# Fitting a helical minibinder to ribonuclease VapC

The surface this binder covers on the bacterial ribonuclease VapC is mostly helical. A central helix presents small glycines and alanines among larger nonpolar side chains, with aromatic and charged residues scattered around it. The binder, 63 residues long, brings three helices to this patch.

Target sequence: MRSAGAILGKRPDVDYLLDTNFLIGLWRQPQAGPEARFLEANGDCVLALPWIAKGEFLAGAVIAGHSAARVQQFLATYPLTLPTDATLAIYARLYAALHKSRSAVGINDLWIAASAIEHRLPLLTRNVRELSRVAELKVVDYAAN

Starting binder: MINKEDYTYEEAVFLRLSNLLRAVEALEKGDDDALEASAERAIEVAEAFGFLSPEFRDFASKR

The two are predicted to dock like this:
Amino acid sequence: MRSAGAILGKRPDVDYLLDTNFLIGLWRQPQAGPEARFLEANGDCVLALPWIAKGEFLAGAVIAGHSAARVQQFLATYPLTLPTDATLAIYARLYAALHKSRSAVGINDLWIAASAIEHRLPLLTRNVRELSRVAELKVVDYAAN
Amino acid sequence: MINKEDYTYEEAVFLRLSNLLRAVEALEKGDDDALEASAERAIEVAEAFGFLSPEFRDFASKR
Repeated sequence: MRSAGAILGKRPDVDYLLDTNFLIGLWRQPQAGPEARFLEANGDCVLALPWIAKGEFLAGAVIAGHSAARVQQFLATYPLTLPTDATLAIYARLYAALHKSRSAVGINDLWIAASAIEHRLPLLTRNVRELSRVAELKVVDYAAN
Repeated sequence: MINKEDYTYEEAVFLRLSNLLRAVEALEKGDDDALEASAERAIEVAEAFGFLSPEFRDFASKR
């Protein structure tokens, strides 16, 4: 029987979590976009993918008509984080604080933020203005140089 | 298909999440029909409740 926590607890070398837009950008411009430039400049860093961002990218790619095999190969590059009770507890706390304030943070962004906070990892994102409103979350704009 | 009045906000969140999970599982099993159905349902819910960002909406569109 495999434990999801044991898989994640055995990856101390993870440096960043990705969001869905990172995947979209890299898919569209695998050699020329800011995502590709980040990877080229940071070849030693290890990037992981929250489960909800994987699902969101997958659903969009399917609706857009991309090959499932190509999408799976692309997504297989990244270690996956799975939701835990801690993820849920953090999400619930963020939801209560931000939803009441009518924050621009989207619902999938809150799940991704909860994963980043749970694992104490910075989140690579272009959505810095909205996500900077999330307490406890460290954001890094991968295109800011 | 999705009537916004039939679901609370939280029910819509769960419906979208369950379909995103189904899509990931369908991909791993190679079940293309389940993958397409779950992806379509997840996006229908997200569109009905305004969960889609402009960037994602553009990505999910072939047109």

All structures and binding effects here are computed, and would take experiments to confirm. Each mutant is built on and compared with the reference, the best design up to that point.

## Helices 2 and 3, and the tip of helix 1

F59W leaves predicted binding about unchanged, so the reference stays. The binder's F59 lies against target I24, W27, F57, G60 and A61. Tryptophan keeps these neighbours, reaches H66 and hydrogen bonds to the backbone of F57. The site appears to accept a larger ring without rewarding it.

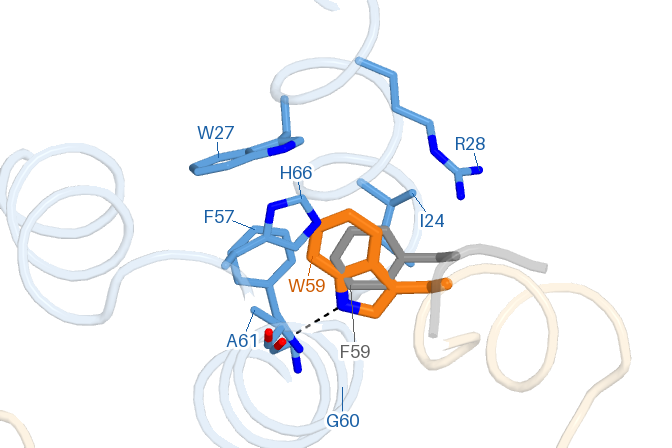
F59W among target I24, W27, F57 and H66, with the old side chain gray, the new one orange and target residues blue. The close-ups each come from a single predicted structure, whose polar contacts are dashed; a bond that most other predictions lack is treated as absent in the text.

With E40R, the modelled interaction gets stronger, and this mutant becomes the reference. Glutamate and arginine at this helix 2 position both rest on target I63, so the contacts do not explain the gain. The charge reversal may help by easing repulsion within the acidic binder.

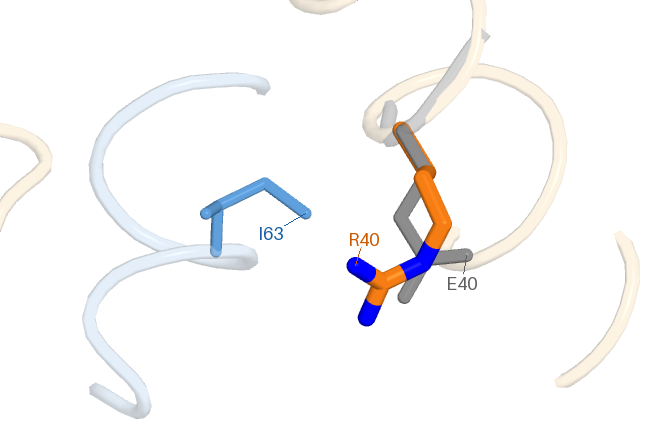
E40R beside target I63.

E28L+I43L is strongly disfavored by the calculation and is dropped. On helix 1, E28 forms a salt bridge with target K54, which leucine cannot do. On helix 2, I43 covers target A59 and I63. The mutant cannot be placed reliably on the target, and either substitution could be responsible.

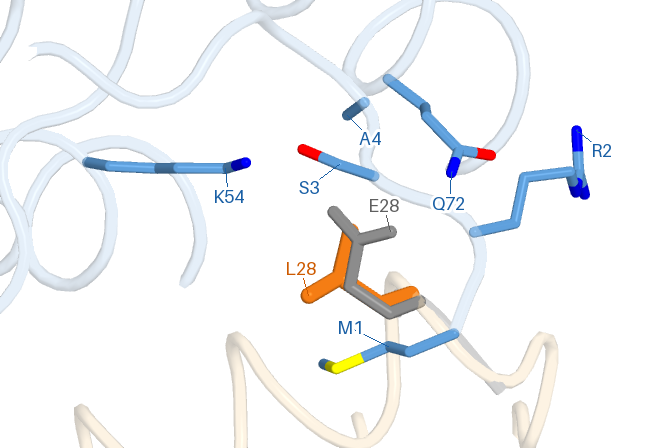
E28L near target K54 and Q72, with the mutant laid onto the earlier design's pose.

Computed binding goes down sharply with A39G, which is set aside. The methyl group of A39, on helix 2, sits against target A59, V62 and I63, whereas glycine only grazes A59. Lost packing and glycine's poor helix propensity may both matter in this background.

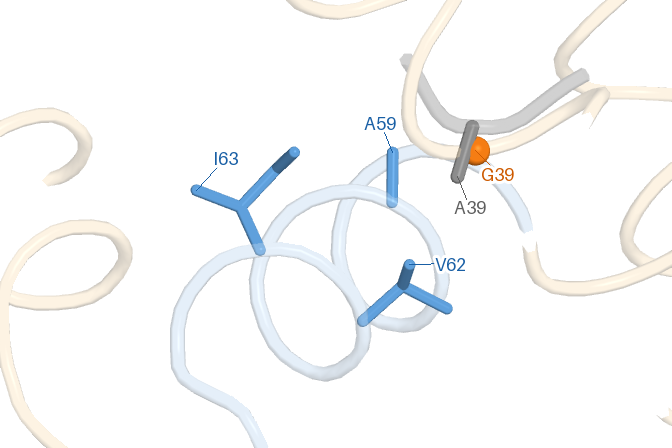
A39G facing target A59, V62 and I63.

A39L is expected to hurt badly and is not kept. Alanine's fit against target A59, V62 and I63 gives way to a model with no dependable binding position. The helices probably approach too closely here to admit a leucine.

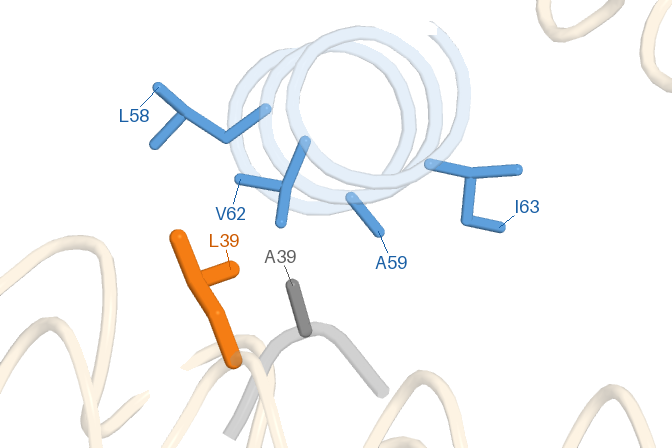
A39L with target L58, A59, V62 and I63.

Predicted binding is improved by F56L, which joins the reference. On helix 3, the phenylalanine touches target G60, while the leucine lies against target E56. The binder's A60 now meets target G60 and I63, and its F59 reaches H66. A smaller side chain may let this helix settle better.

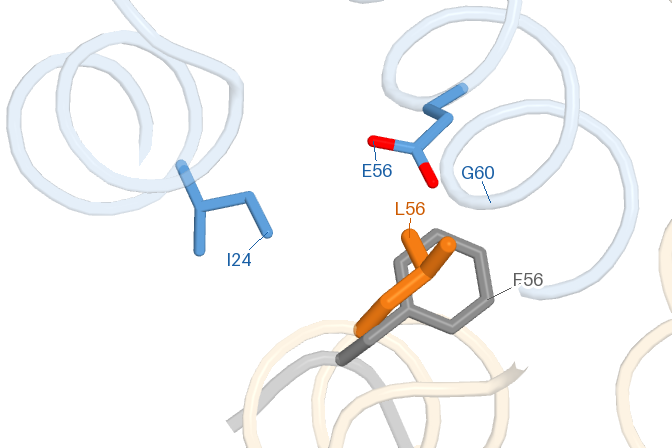
F56L near target I24, E56 and G60.

## Helix 1 and its neighbours along the central helix

L20K+A23L+E28Q makes the modelled interaction much weaker, and the reference stands. In the reference, L20 covers target I52, G55 and E56, A23 skims L58, and E28 pairs with K54. The mutant has no trustworthy placement. Burying a lysine where leucine sat could be costly, but the three effects cannot be separated.

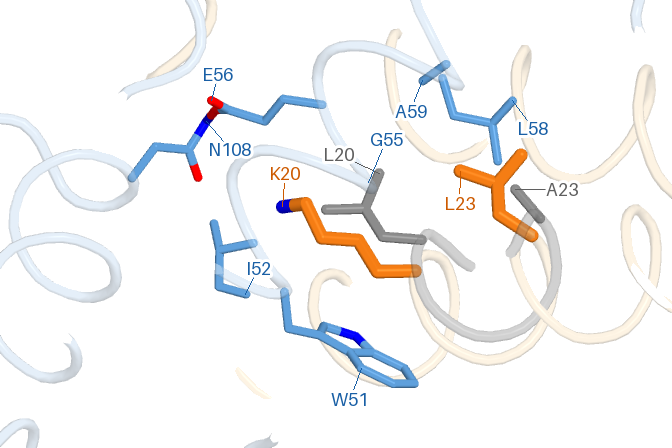
L20K and A23L near target I52, G55, E56 and L58.

L17R+E28I+D32L has little effect on computed binding and is not adopted. Arginine at 17 keeps leucine's contacts with target W51 and W111 but loses I52. Binder position 32 remains marginal to target A68. I28 gives up the salt bridge to target K54 and only brushes Q72, suggesting that this charge pair is dispensable, at least in this combination.

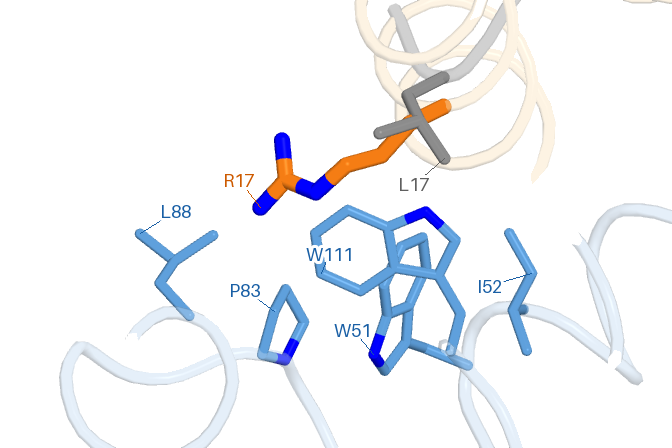
L17R beside target W51, I52 and W111.

For A23L+E55N, predicted binding is reduced, so neither is carried forward. L23 reaches target L58 and A59, and N55 on helix 3 adds a hydrogen bond to target N21 and contact with I24. Elsewhere, binder V13 leaves target I107, L27 leaves A68, and D58 loses its backbone hydrogen bond to R28. The local gains may come at the price of a shifted fit.

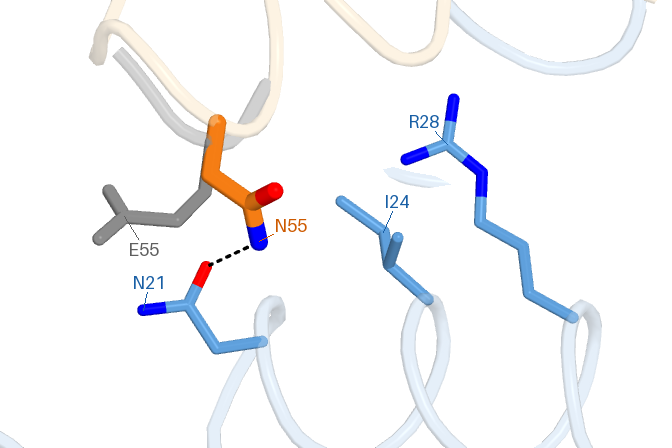
E55N near target N21, I24 and R28.

L17A+A39G is favored by the calculation and becomes the reference. A17 still touches target W51 and W111, though not I52, and G39 again barely reaches target A59. Binder L21 gains target P83, and E36 gains V62. Since A39G was very unfavorable on its own earlier, its effect seems to depend on context. Trimming both helices, with L56 now present, may let the binder reseat.

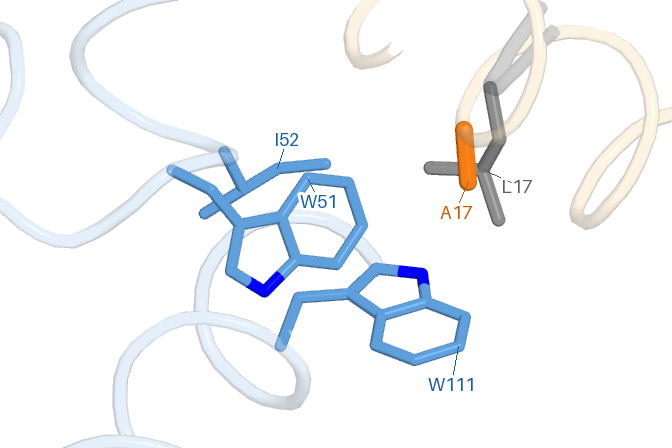
L17A with target W51, I52 and W111.

## Helix 3 and the contacts around target E56

The modelled interaction gets weaker with E55A+F59N, which is discarded. A55 loses glutamate's contact with target N21. Asparagine at 59 retains only target G60 from the ring's broad footprint, leaving I24, W27, F57, A61 and H66 behind. Losing that largely nonpolar packing is the likelier cause, though it is not tested alone.

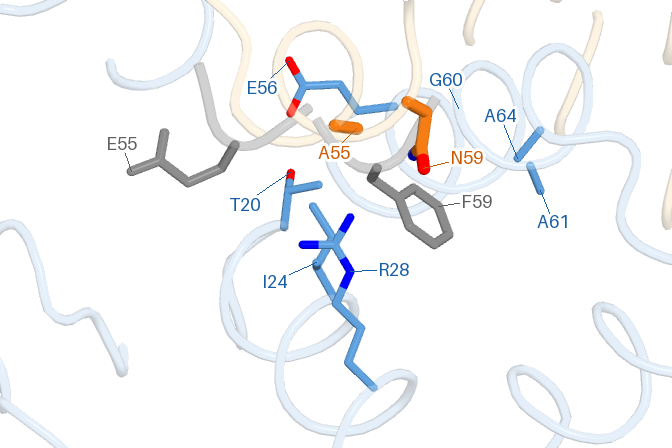
F59N and E55A near target T20, I24, G60 and A61.

Computed binding holds about level with R16Y, and the reference is retained. On helix 1, R16 makes a salt bridge with target E56 and a hydrogen bond to N108. Tyrosine instead hydrogen bonds to E56 and leans on N108, so a neutral polar group seems able to replace the charge.

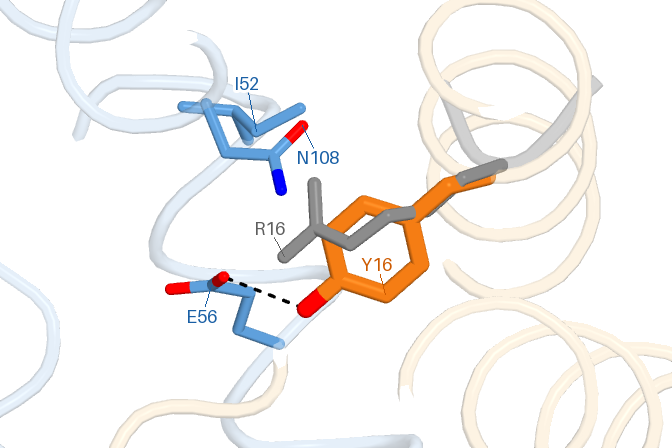
R16Y with target I52, E56 and N108.

R16H+I43Y+A46G is expected to help, and all three enter the reference. H16 keeps the hydrogen bond to target N108 without the E56 salt bridge. Y43 covers target A59 and I63 as isoleucine did, perhaps more broadly, and position 46 has no lasting target contact before or after. Binder Y9 also gains target H99. No single substitution can be given the credit.

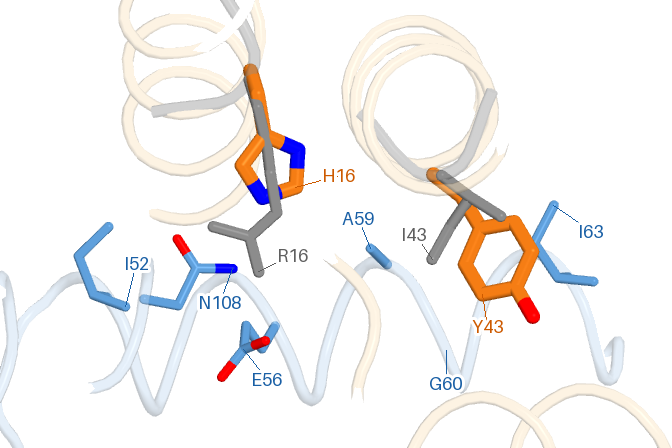
I43Y and R16H with target E56, A59, I63 and N108.

Predicted binding is greatly reduced by A17L+Y43V+L56F, so the reference stays. L17 trades target W51 for I52, V43 remains on target A59 and I63, and F56 spreads from target E56 onto A59 and G60. Meanwhile, binder Y9, F14 and L21 lose target H99, W111 and P83, respectively. Restored bulk at 17 and 56 may displace helix 1, although the smaller side chain at 43 could contribute too.

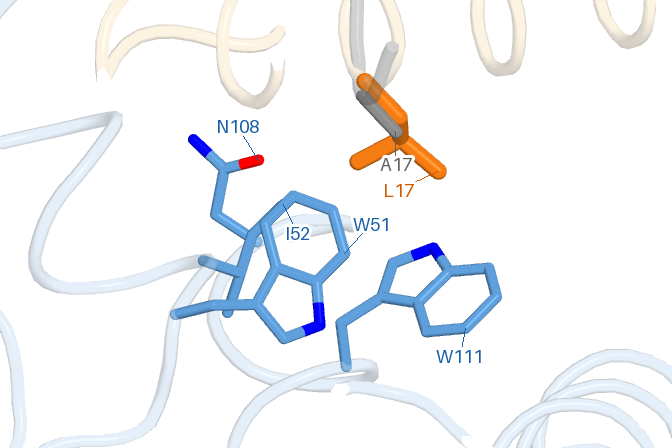
A17L among target W51, I52, N108 and W111.

## The rim of the interface

E36L is neither favored nor disfavored by the calculation and is not kept. Leucine on helix 2 makes fuller contact with target V62 than glutamate does, but binder R40 loses target I63. The two changes may offset each other.

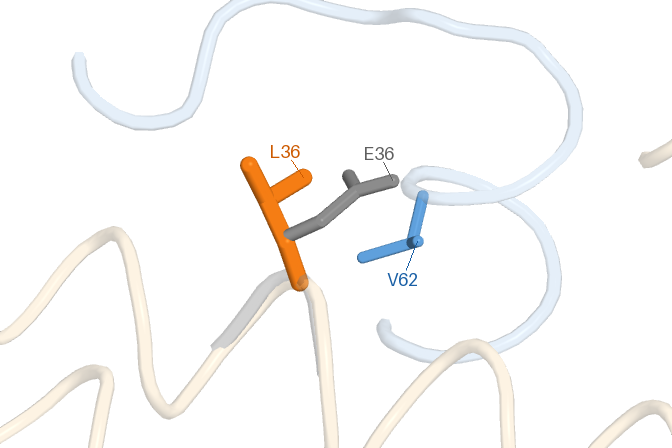
E36L beside target V62.

With E10N+D32N, predicted binding is essentially unchanged, as is the reference. N10 lacks glutamate's hydrogen bond to target Y95, and N32, like the aspartate, hardly meets target A68. Neither acidic group appears essential.

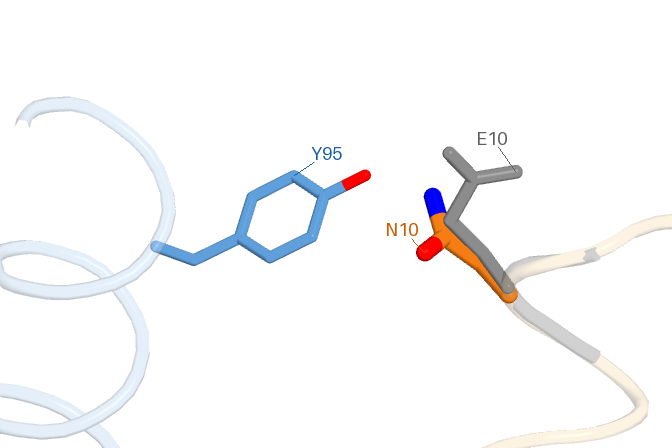
E10N next to target Y95.

## What this surface asks of a binder

The best design carries R16H+L17A+A39G+E40R+I43Y+A46G+F56L. Its computed binding is far better than that of the starting binder, and its interface is predicted with confidence.

Final binder: MINKEDYTYEEAVFLHASNLLRAVEALEKGDDDALEASGRRAYEVGEAFGFLSPELRDFASKR

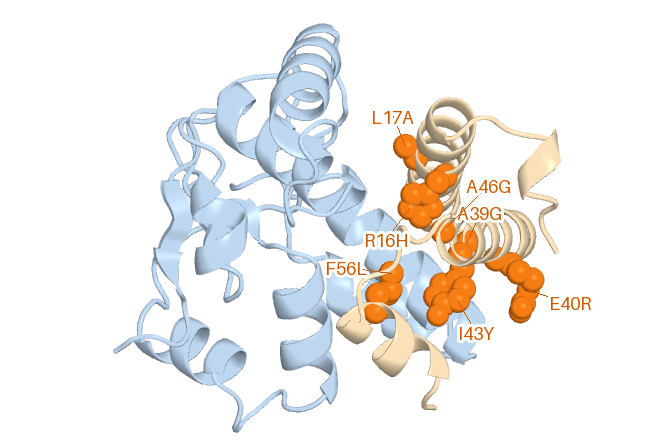
The final complex, with the target pale blue, the binder pale orange and side chains that differ from the start as orange spheres.

The predictions favor a largely nonpolar face along the target's central helix. In the final model, binder L20, V24, L27 and L35 cover the stretch from target I52 to V62, while F14, A17 and L21 meet the target tryptophans W51 and W111. Binder position 59 suits an aromatic ring, either phenylalanine or tryptophan, against target I24, W27 and F57.

Where the helices come close, the calculation prefers modest side chains: leucine over phenylalanine at binder 56, and a small residue at 39. Glycine at 39 is favored only in the design that also has A17 and L56. Tyrosine at 43, over target A59 and I63, belongs to a favorable combination.

Polar positions look more flexible. Arginine is favored over glutamate at binder 40, and 16 accepts arginine, tyrosine or histidine near target N108. The salt bridges to target K54 and E56 appear optional, while the one from binder D58 to target R28 persists but is untested.

The clearest substitution to avoid is leucine at binder 39. Lysine at 20, leucine at 23 and asparagine at 59 are also suspect, though each appears only in combinations that lower predicted binding.